Designing an antibody Fv against Cas2

A tyrosine flanked by basic side chains marks this site on the bacterial CRISPR-associated endoribonuclease Cas2. None of these binders has been made or tested; structures and outcomes alike are computed.

Target: MISENTKSFVVIAYDITDDKRRRKLAKFLEGYGDRVQYSVFEARLNKRQLMYVAGKIKRLIDEEEDSVRIYVLCNSCVEKIKVIGLGEIFELDFVYII

Starting antibody: VH: EVQLVESGGGLIQPGGSLRLSCAASGLKRLRSEMSWVRQAPGKGLEWVSVIVRSGSTYYADSVKGRFTISRDNSKNTLYLQMNSLRAEDTAVYYCARQKQTEESWGQGTLVTVSS VL: DIQMTQSPSSLSASVGDRVTITCQASQDVYDLLNWYQQKPGKAPKLLIYDADDLETGVPSRFSGSGSGTDFTFTISSLQPEDIATYYCQQLFSYPYTFGQGTRLEIK

Backbone model:
Amino acid sequence: MISENTKSFVVIAYDITDDKRRRKLAKFLEGYGDRVQYSVFEARLNKRQLMYVAGKIKRLIDEEEDSVRIYVLCNSCVEKIKVIGLGEIFELDFVYII
Amino acid sequence: EVQLVESGGGLIQPGGSLRLSCAASGLKRLRSEMSWVRQAPGKGLEWVSVIVRSGSTYYADSVKGRFTISRDNSKNTLYLQMNSLRAEDTAVYYCARQKQTEESWGQGTLVTVSS
Amino acid sequence: DIQMTQSPSSLSASVGDRVTITCQASQDVYDLLNWYQQKPGKAPKLLIYDADDLETGVPSRFSGSGSGTDFTFTISSLQPEDIATYYCQQLFSYPYTFGQGTRLEIK
Repeated sequence: MISENTKSFVVIAYDITDDKRRRKLAKFLEGYGDRVQYSVFEARLNKRQLMYVAGKIKRLIDEEEDSVRIYVLCNSCVEKIKVIGLGEIFELDFVYII
Repeated sequence: EVQLVESGGGLIQPGGSLRLSCAASGLKRLRSEMSWVRQAPGKGLEWVSVIVRSGSTYYADSVKGRFTISRDNSKNTLYLQMNSLRAEDTAVYYCARQKQTEESWGQGTLVTVSS
Repeated sequence: DIQMTQSPSSLSASVGDRVTITCQASQDVYDLLNWYQQKPGKAPKLLIYDADDLETGVPSRFSGSGSGTDFTFTISSLQPEDIATYYCQQLFSYPYTFGQGTRLEIK
């Protein structure tokens, strides 16, 4: 498998100061992943999708007032995520053999 | 409104060096991605280099190894150090702040590389 | 590197005409493509961003369409002040390459 086609588990966390910009960013991210907390999304993206998502985020935020962090995790790192309280991890590698 | 003003262009011999500056105003701090784009006389636009928020830099193959982009966030100034200049580097050099809700371009500074 | 092929290289049209310029990318750039207008001695001016979004303050006669590799820029009714050279640029991956430009003249 070439790395361009391999999907990585991606966590997108944001702090957006304006309500309109925040709603637009959240709506965009819903097309790529799941909201797991008010300002946190999880997605499975290959290299080109991540480049696209990062590019669109720059248009959606005000870099002078807002921040977005994108964490790209390997599969072994995803296995170490702990969930305390409500919620579940969206599993890219969670495959049921039918 | 963000305003960008380039300076440092001029006439230089092949093999020489110049440093271009791009002063930004209308911002508290220059943090966003910044680019240099050039245009040879009578020719099209050519992307030259970018410095991203993290400080990572990227270059067009035609200038890689000869040009260095940098910035001083405390002075709101972007730089392009141009070494080993060639005749084909003759162009108007623009600095640009692209991929923003309000994209900004400078008016350009002319660099002429001629014997 | 992603090559951008712009057509035509030049064109001449009358006031009121519909003008179409195309841009083709050598690789999928999604909708991350901008259209610029440049008048002599001036910096490029952004007209359309992300393939089809009109920049603030730009007249509605300008529009863009397309995604992936094939993009179209349209002036619905050409005005005298639209004399310029037009460029596309992909902003998907470095280097952010431009098309070679289209010189637009009015008959």

Binder residues are labelled HC (heavy chain) or LC (light chain) and numbered sequentially along each chain; unlabelled residues belong to the target. The tyrosine, Tyr52, shares a helical surface with Arg48, Met51, Lys56, Lys58 and Arg59, followed by a loop bearing Ile61, Asp62, Glu63 and Glu64. Each trial is compared with the reference, the best design so far.

1. What comes of leucine in place of HC Gln100, tyrosine in place of LC Asp31 and asparagine in place of LC Asp50? Prediction: The modelled interaction gets much weaker. In the reference, the CDR-H3 glutamine hydrogen-bonds to Arg59 and Glu63, and both aspartates pair with Lys56. The variant cannot be placed reliably, so lost polar pairing is only an inferred cause.

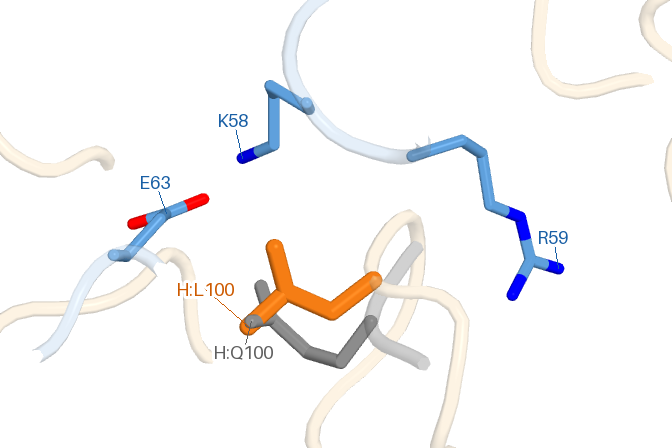
Leucine in place of HC Gln100, overlaid on the reference pose near Lys58, Arg59 and Glu63 (old side chain gray, new orange, target blue). Here and below, any dashes link polar atoms that lie close in one sampled model; the text counts only contacts that most of the models share.

2. What about threonine in place of LC Asp28, proline in place of LC Asp50 and isoleucine in place of LC Phe92? Prediction: The variant greatly underperforms in silico. The original residues respectively provide a backbone hydrogen bond to Arg48, a salt bridge to Lys56, and CDR-L3 packing against Arg48, Met51 and Tyr52. No dependable pose shows which survive.

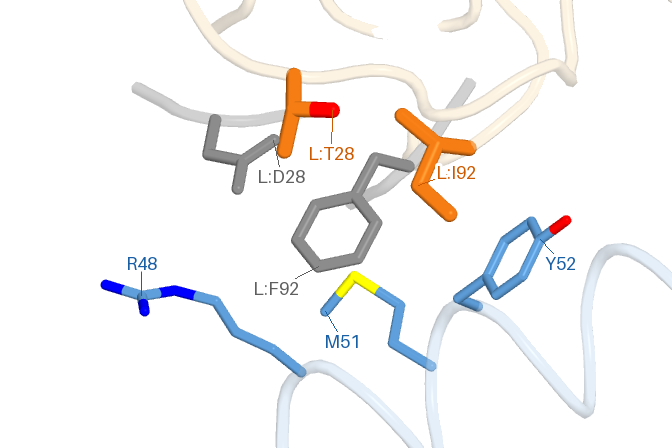
Isoleucine in place of LC Phe92 and threonine in place of LC Asp28, near Arg48, Met51 and Tyr52.

3. How do glutamine in place of HC Glu33, arginine in place of HC Gln100 and asparagine in place of HC Thr101 fare? Prediction: They are predicted to weaken binding greatly. The CDR-H1 glutamate forms a salt bridge with Lys58 that neutral glutamine cannot reproduce, and the CDR-H3 hydrogen bonds may also suffer.

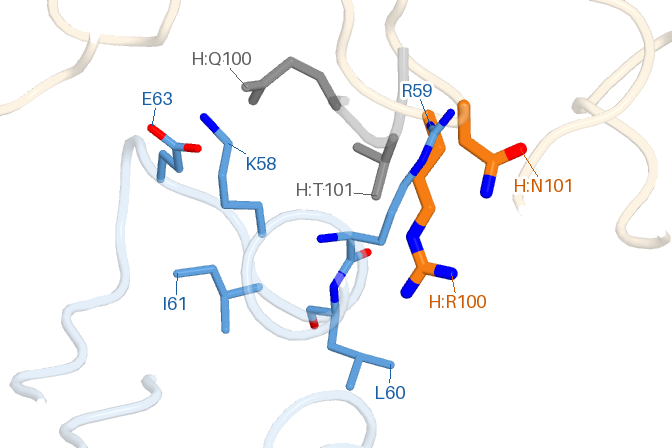
Arginine in place of HC Gln100 and asparagine in place of HC Thr101, overlaid on the reference pose near Arg59, Ile61 and Glu63.

4. What follows from isoleucine in place of HC Arg29, arginine in place of LC Tyr30 and alanine in place of LC Ser93? Prediction: The set is predicted to be strongly deleterious. The CDR-L1 tyrosine rests against Tyr52, while the other two only graze the target. Arginine there plausibly trades ring packing for repulsion near Arg48.

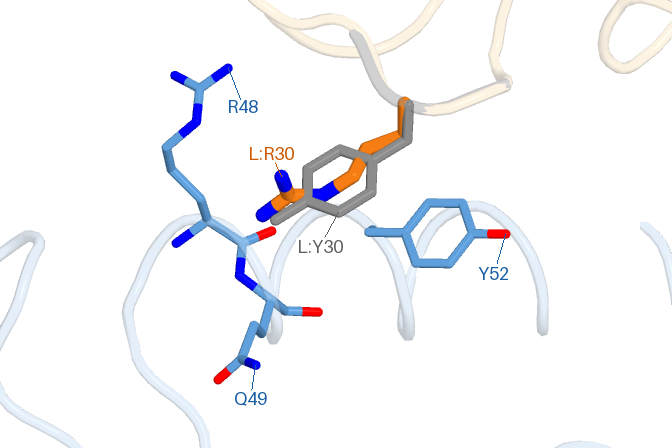
Arginine in place of LC Tyr30, overlaid on the reference pose near Arg48, Gln49 and Tyr52.

5. What about isoleucine in place of HC Arg31, aspartate in place of HC Val52 and aspartate in place of LC Gln27? Prediction: The variant outperforms in silico and becomes the reference. LC Asp27 turns a glancing contact with Arg48 into a salt bridge, a plausible but unisolated contributor. HC Ile31 brushes Glu63, HC Asp52 makes no lasting contact, and HC Gln100 loses its hydrogen bond to Glu63.

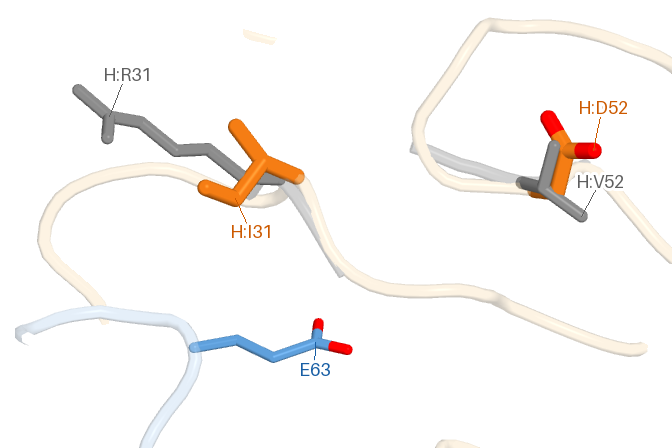
Isoleucine in place of HC Arg31 and aspartate in place of HC Val52, with Glu63.

6. What comes of arginine in place of HC Glu33, aspartate in place of LC Val29 and tyrosine in place of LC Phe92? Prediction: This design is predicted to bind far more weakly. Its pose is uncertain, but arginine reverses the charge facing Lys58, and tyrosine adds a hydroxyl to the ring that packs by Met51.

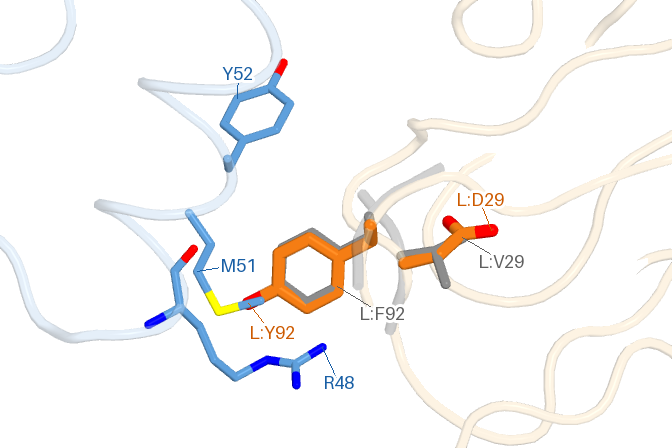
Tyrosine in place of LC Phe92 and aspartate in place of LC Val29, overlaid on the reference pose near Arg48, Met51 and Tyr52.

7. How do aspartate in place of HC Glu33, isoleucine in place of LC Leu32 and alanine in place of LC Phe92 fare? Prediction: The modelled interaction gets far weaker. LC Leu32 lies against Tyr52 and Lys56. Reshaping it while removing the phenylalanine ring probably loosens packing around Tyr52.

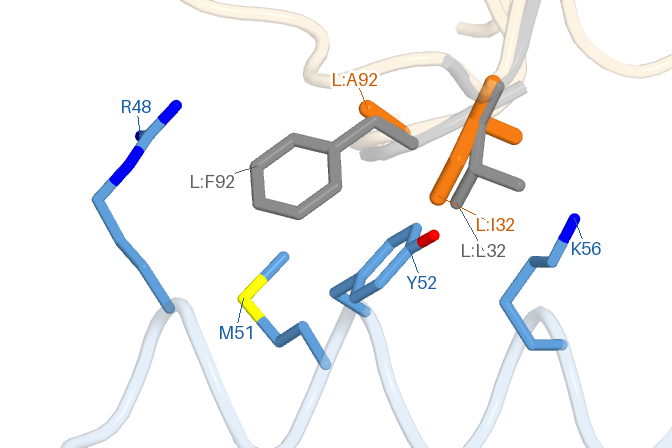
Isoleucine in place of LC Leu32 and alanine in place of LC Phe92, overlaid on the reference pose near Met51, Tyr52 and Lys56.

8. What follows from valine in place of HC Arg53, alanine in place of HC Gln98 and arginine in place of LC Tyr96? Prediction: They are predicted to strengthen binding, and all enter the reference. The CDR-H2 valine packs against Glu63, which the old arginine only skims. HC Lys99 gains a salt bridge to Glu64, and HC Gln100 settles against Ile61 and Asp62. These gains apparently outweigh placing LC Arg96 near the like-charged Lys58 and losing HC Leu27's contact with Glu64.

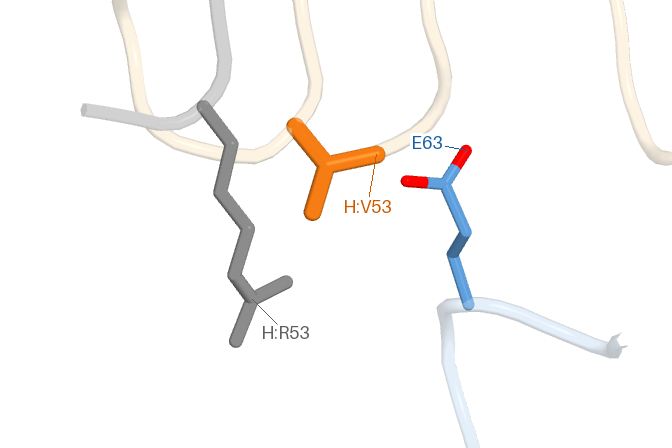
Valine in place of HC Arg53, beside Glu63.

9. What about tryptophan in place of LC Asp27 and valine in place of LC Phe92? Prediction: The pair is predicted to be strongly deleterious. Both original residues engage Arg48. Tryptophan cannot keep the salt bridge, and valine probably covers less of the helix.

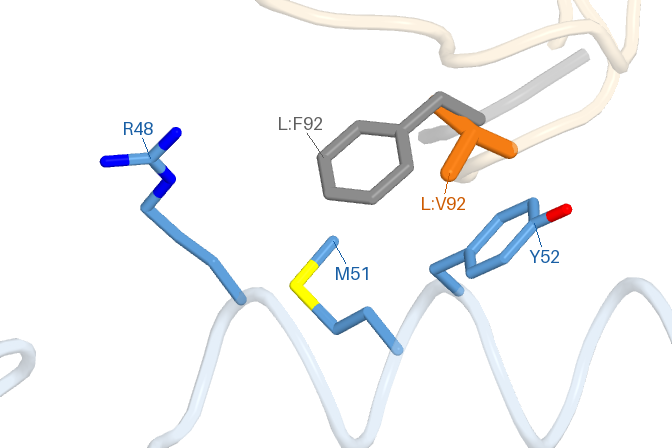
Valine in place of LC Phe92, near Arg48, Met51 and Tyr52.

10. What comes of tyrosine in place of both LC Asp31 and LC Leu91, with alanine in place of LC Ser93? Prediction: The variant underperforms in silico by a wide margin. The CDR-L1 aspartate hydrogen-bonds to Tyr52 and pairs with Lys56, whereas the other two make marginal contacts. Losing that dual role is a likely cause, though added bulk could contribute.

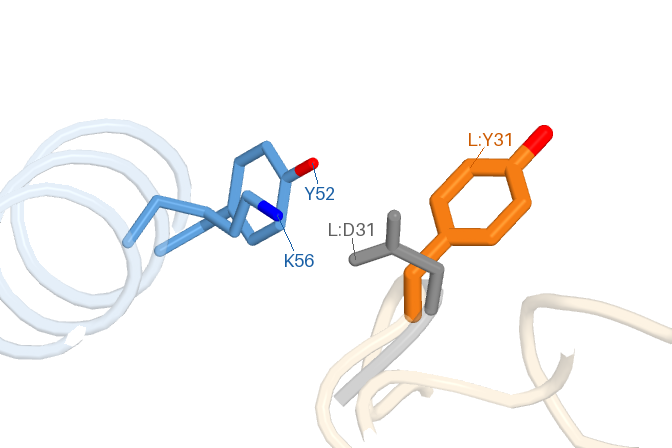
Tyrosine in place of LC Asp31, near Tyr52 and Lys56.

11. How do arginine in place of HC Ser32, tyrosine in place of HC Val53 and methionine in place of LC Asp31 fare? Prediction: Much weaker binding is expected. Larger side chains may disrupt serine's hydrogen bond to Glu64 and valine's fit against Glu63, while methionine offers Lys56 no countercharge.

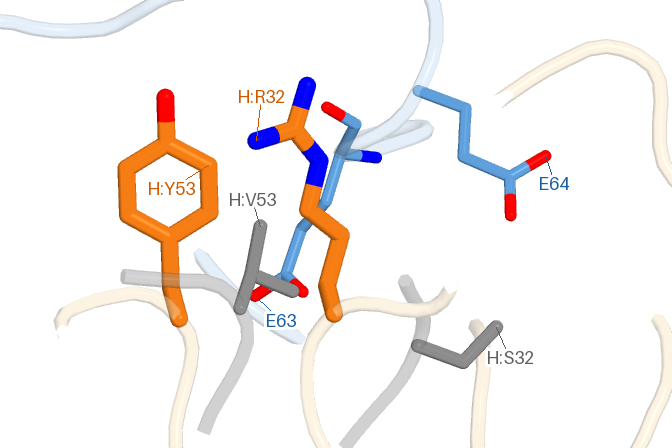
Arginine in place of HC Ser32 and tyrosine in place of HC Val53, near Glu63 and Glu64.

12. What follows from aspartate in place of HC Glu33 and phenylalanine in place of LC Asp50? Prediction: The design is predicted to bind more tightly and becomes the reference. HC Glu33 by now hardly reaches Lys58; aspartate restores the salt bridge, despite lying near Glu63. In CDR-L2, phenylalanine packs along Lys56 and Arg59, giving up salt bridges to both. Glu64 gains HC Arg29 as a partner but loses HC Ser32 and HC Arg97, and LC Leu32 leaves Lys56. Neither edit can be credited alone.

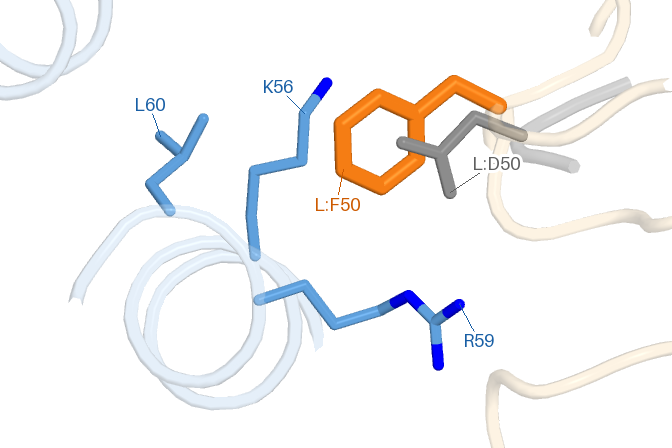
Phenylalanine in place of LC Asp50, near Lys56, Arg59 and Leu60.

13. What about glutamate in place of LC Asp31, aspartate in place of LC Phe50 and leucine in place of LC Phe92? Prediction: The set is predicted to be neutral, so the reference stands. Glutamate keeps the Tyr52 and Lys56 contacts, aspartate recovers both salt bridges, and leucine covers the same residues as the ring it replaces.

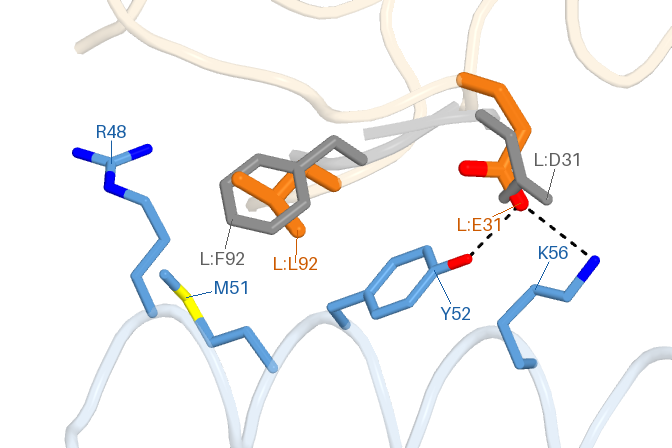
Leucine in place of LC Phe92 and glutamate in place of LC Asp31, near Arg48, Met51, Tyr52 and Lys56.

14. What comes of lysine in place of HC Ala98, isoleucine in place of LC Leu91 and tyrosine in place of LC Phe92? Prediction: The modelled interaction weakens sharply. LC Leu91 now rests on Arg59, while HC Ala98 has no stable target contact. Altered branching or the added hydroxyl may disturb CDR-L3 packing, but the contacts leave the cause open.

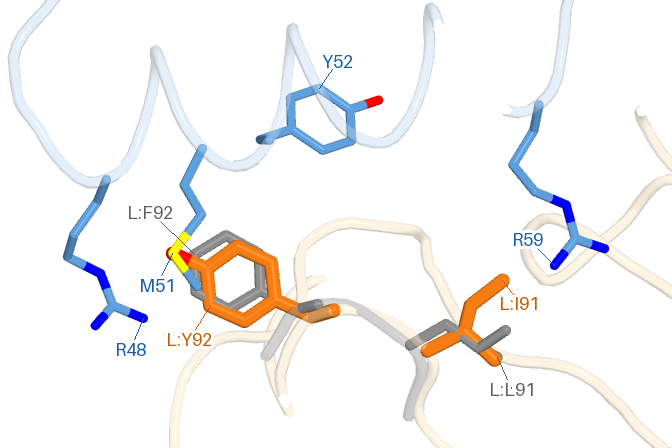
Tyrosine in place of LC Phe92 and isoleucine in place of LC Leu91, near Met51, Tyr52 and Arg59.

15. How do aspartate in place of LC Phe50 and asparagine in place of LC Asp53 fare? Prediction: The variant roughly ties in silico and is not kept. The new aspartate pairs with Lys56 and Arg59, and LC position 53 stays disengaged. HC Gln100 gains contacts with Arg59 and Ile61 as HC Arg29 loses its salt bridge, so the changes may offset each other.

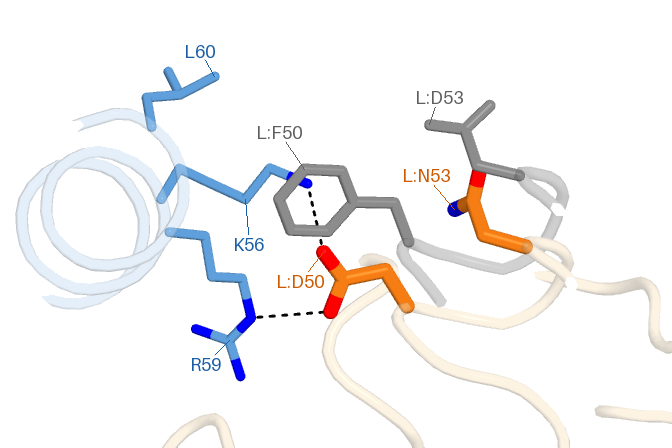
Aspartate in place of LC Phe50 and asparagine in place of LC Asp53, with Lys56, Arg59 and Leu60.

16. What follows from glutamate in place of LC Asp31 and aspartate in place of LC Phe50? Prediction: Modelled binding is about unchanged, and the reference stays. Both acids pair with Lys56, and glutamate keeps the hydrogen bond to Tyr52. Trial 13 differs only by LC Leu92, suggesting that leucine itself is tolerated.

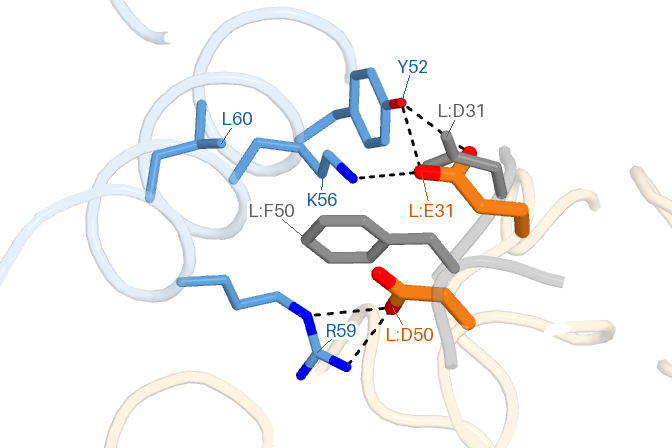
Glutamate in place of LC Asp31 and aspartate in place of LC Phe50, near Tyr52, Lys56 and Arg59.

The best design, carrying the edits of trials 5, 8 and 12, is: VH: EVQLVESGGGLIQPGGSLRLSCAASGLKRLISDMSWVRQAPGKGLEWVSVIDVSGSTYYADSVKGRFTISRDNSKNTLYLQMNSLRAEDTAVYYCARAKQTEESWGQGTLVTVSS VL: DIQMTQSPSSLSASVGDRVTITCQASDDVYDLLNWYQQKPGKAPKLLIYFADDLETGVPSRFSGSGSGTDFTFTISSLQPEDIATYYCQQLFSYPRTFGQGTRLEIK

It far outperforms the start in silico, with moderate confidence in its predicted interface.

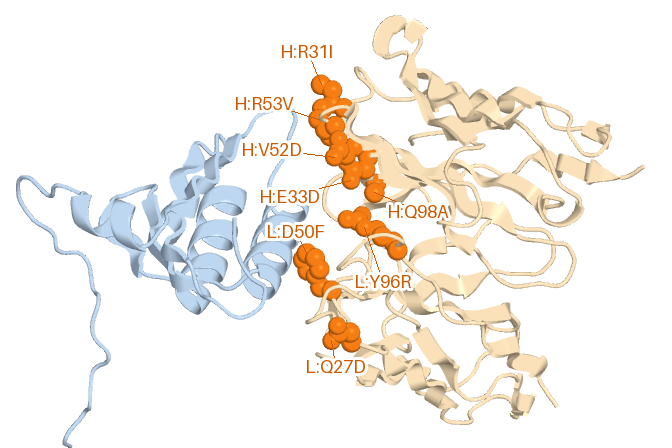
The final complex, with the target pale blue, the binder pale orange and changed side chains as orange spheres.

The predictions favor acids facing the basic helix: LC Asp27 at Arg48, aspartate or glutamate at LC position 31 for Tyr52 and Lys56, and HC Asp33 at Lys58. They also favor packing around Tyr52 from LC Tyr30, LC Leu32 and phenylalanine or leucine at LC position 92. LC position 50 accepts either phenylalanine or aspartate. The acidic loop suits the positive charges of HC Arg29 and HC Lys99, with packing from HC Ile31, HC Val53 and HC Gln100.

They disfavor removing the charge at LC position 31 or HC position 33, and putting small, beta-branched or hydroxyl-bearing side chains at LC position 92, although each of these warnings rests on combined edits.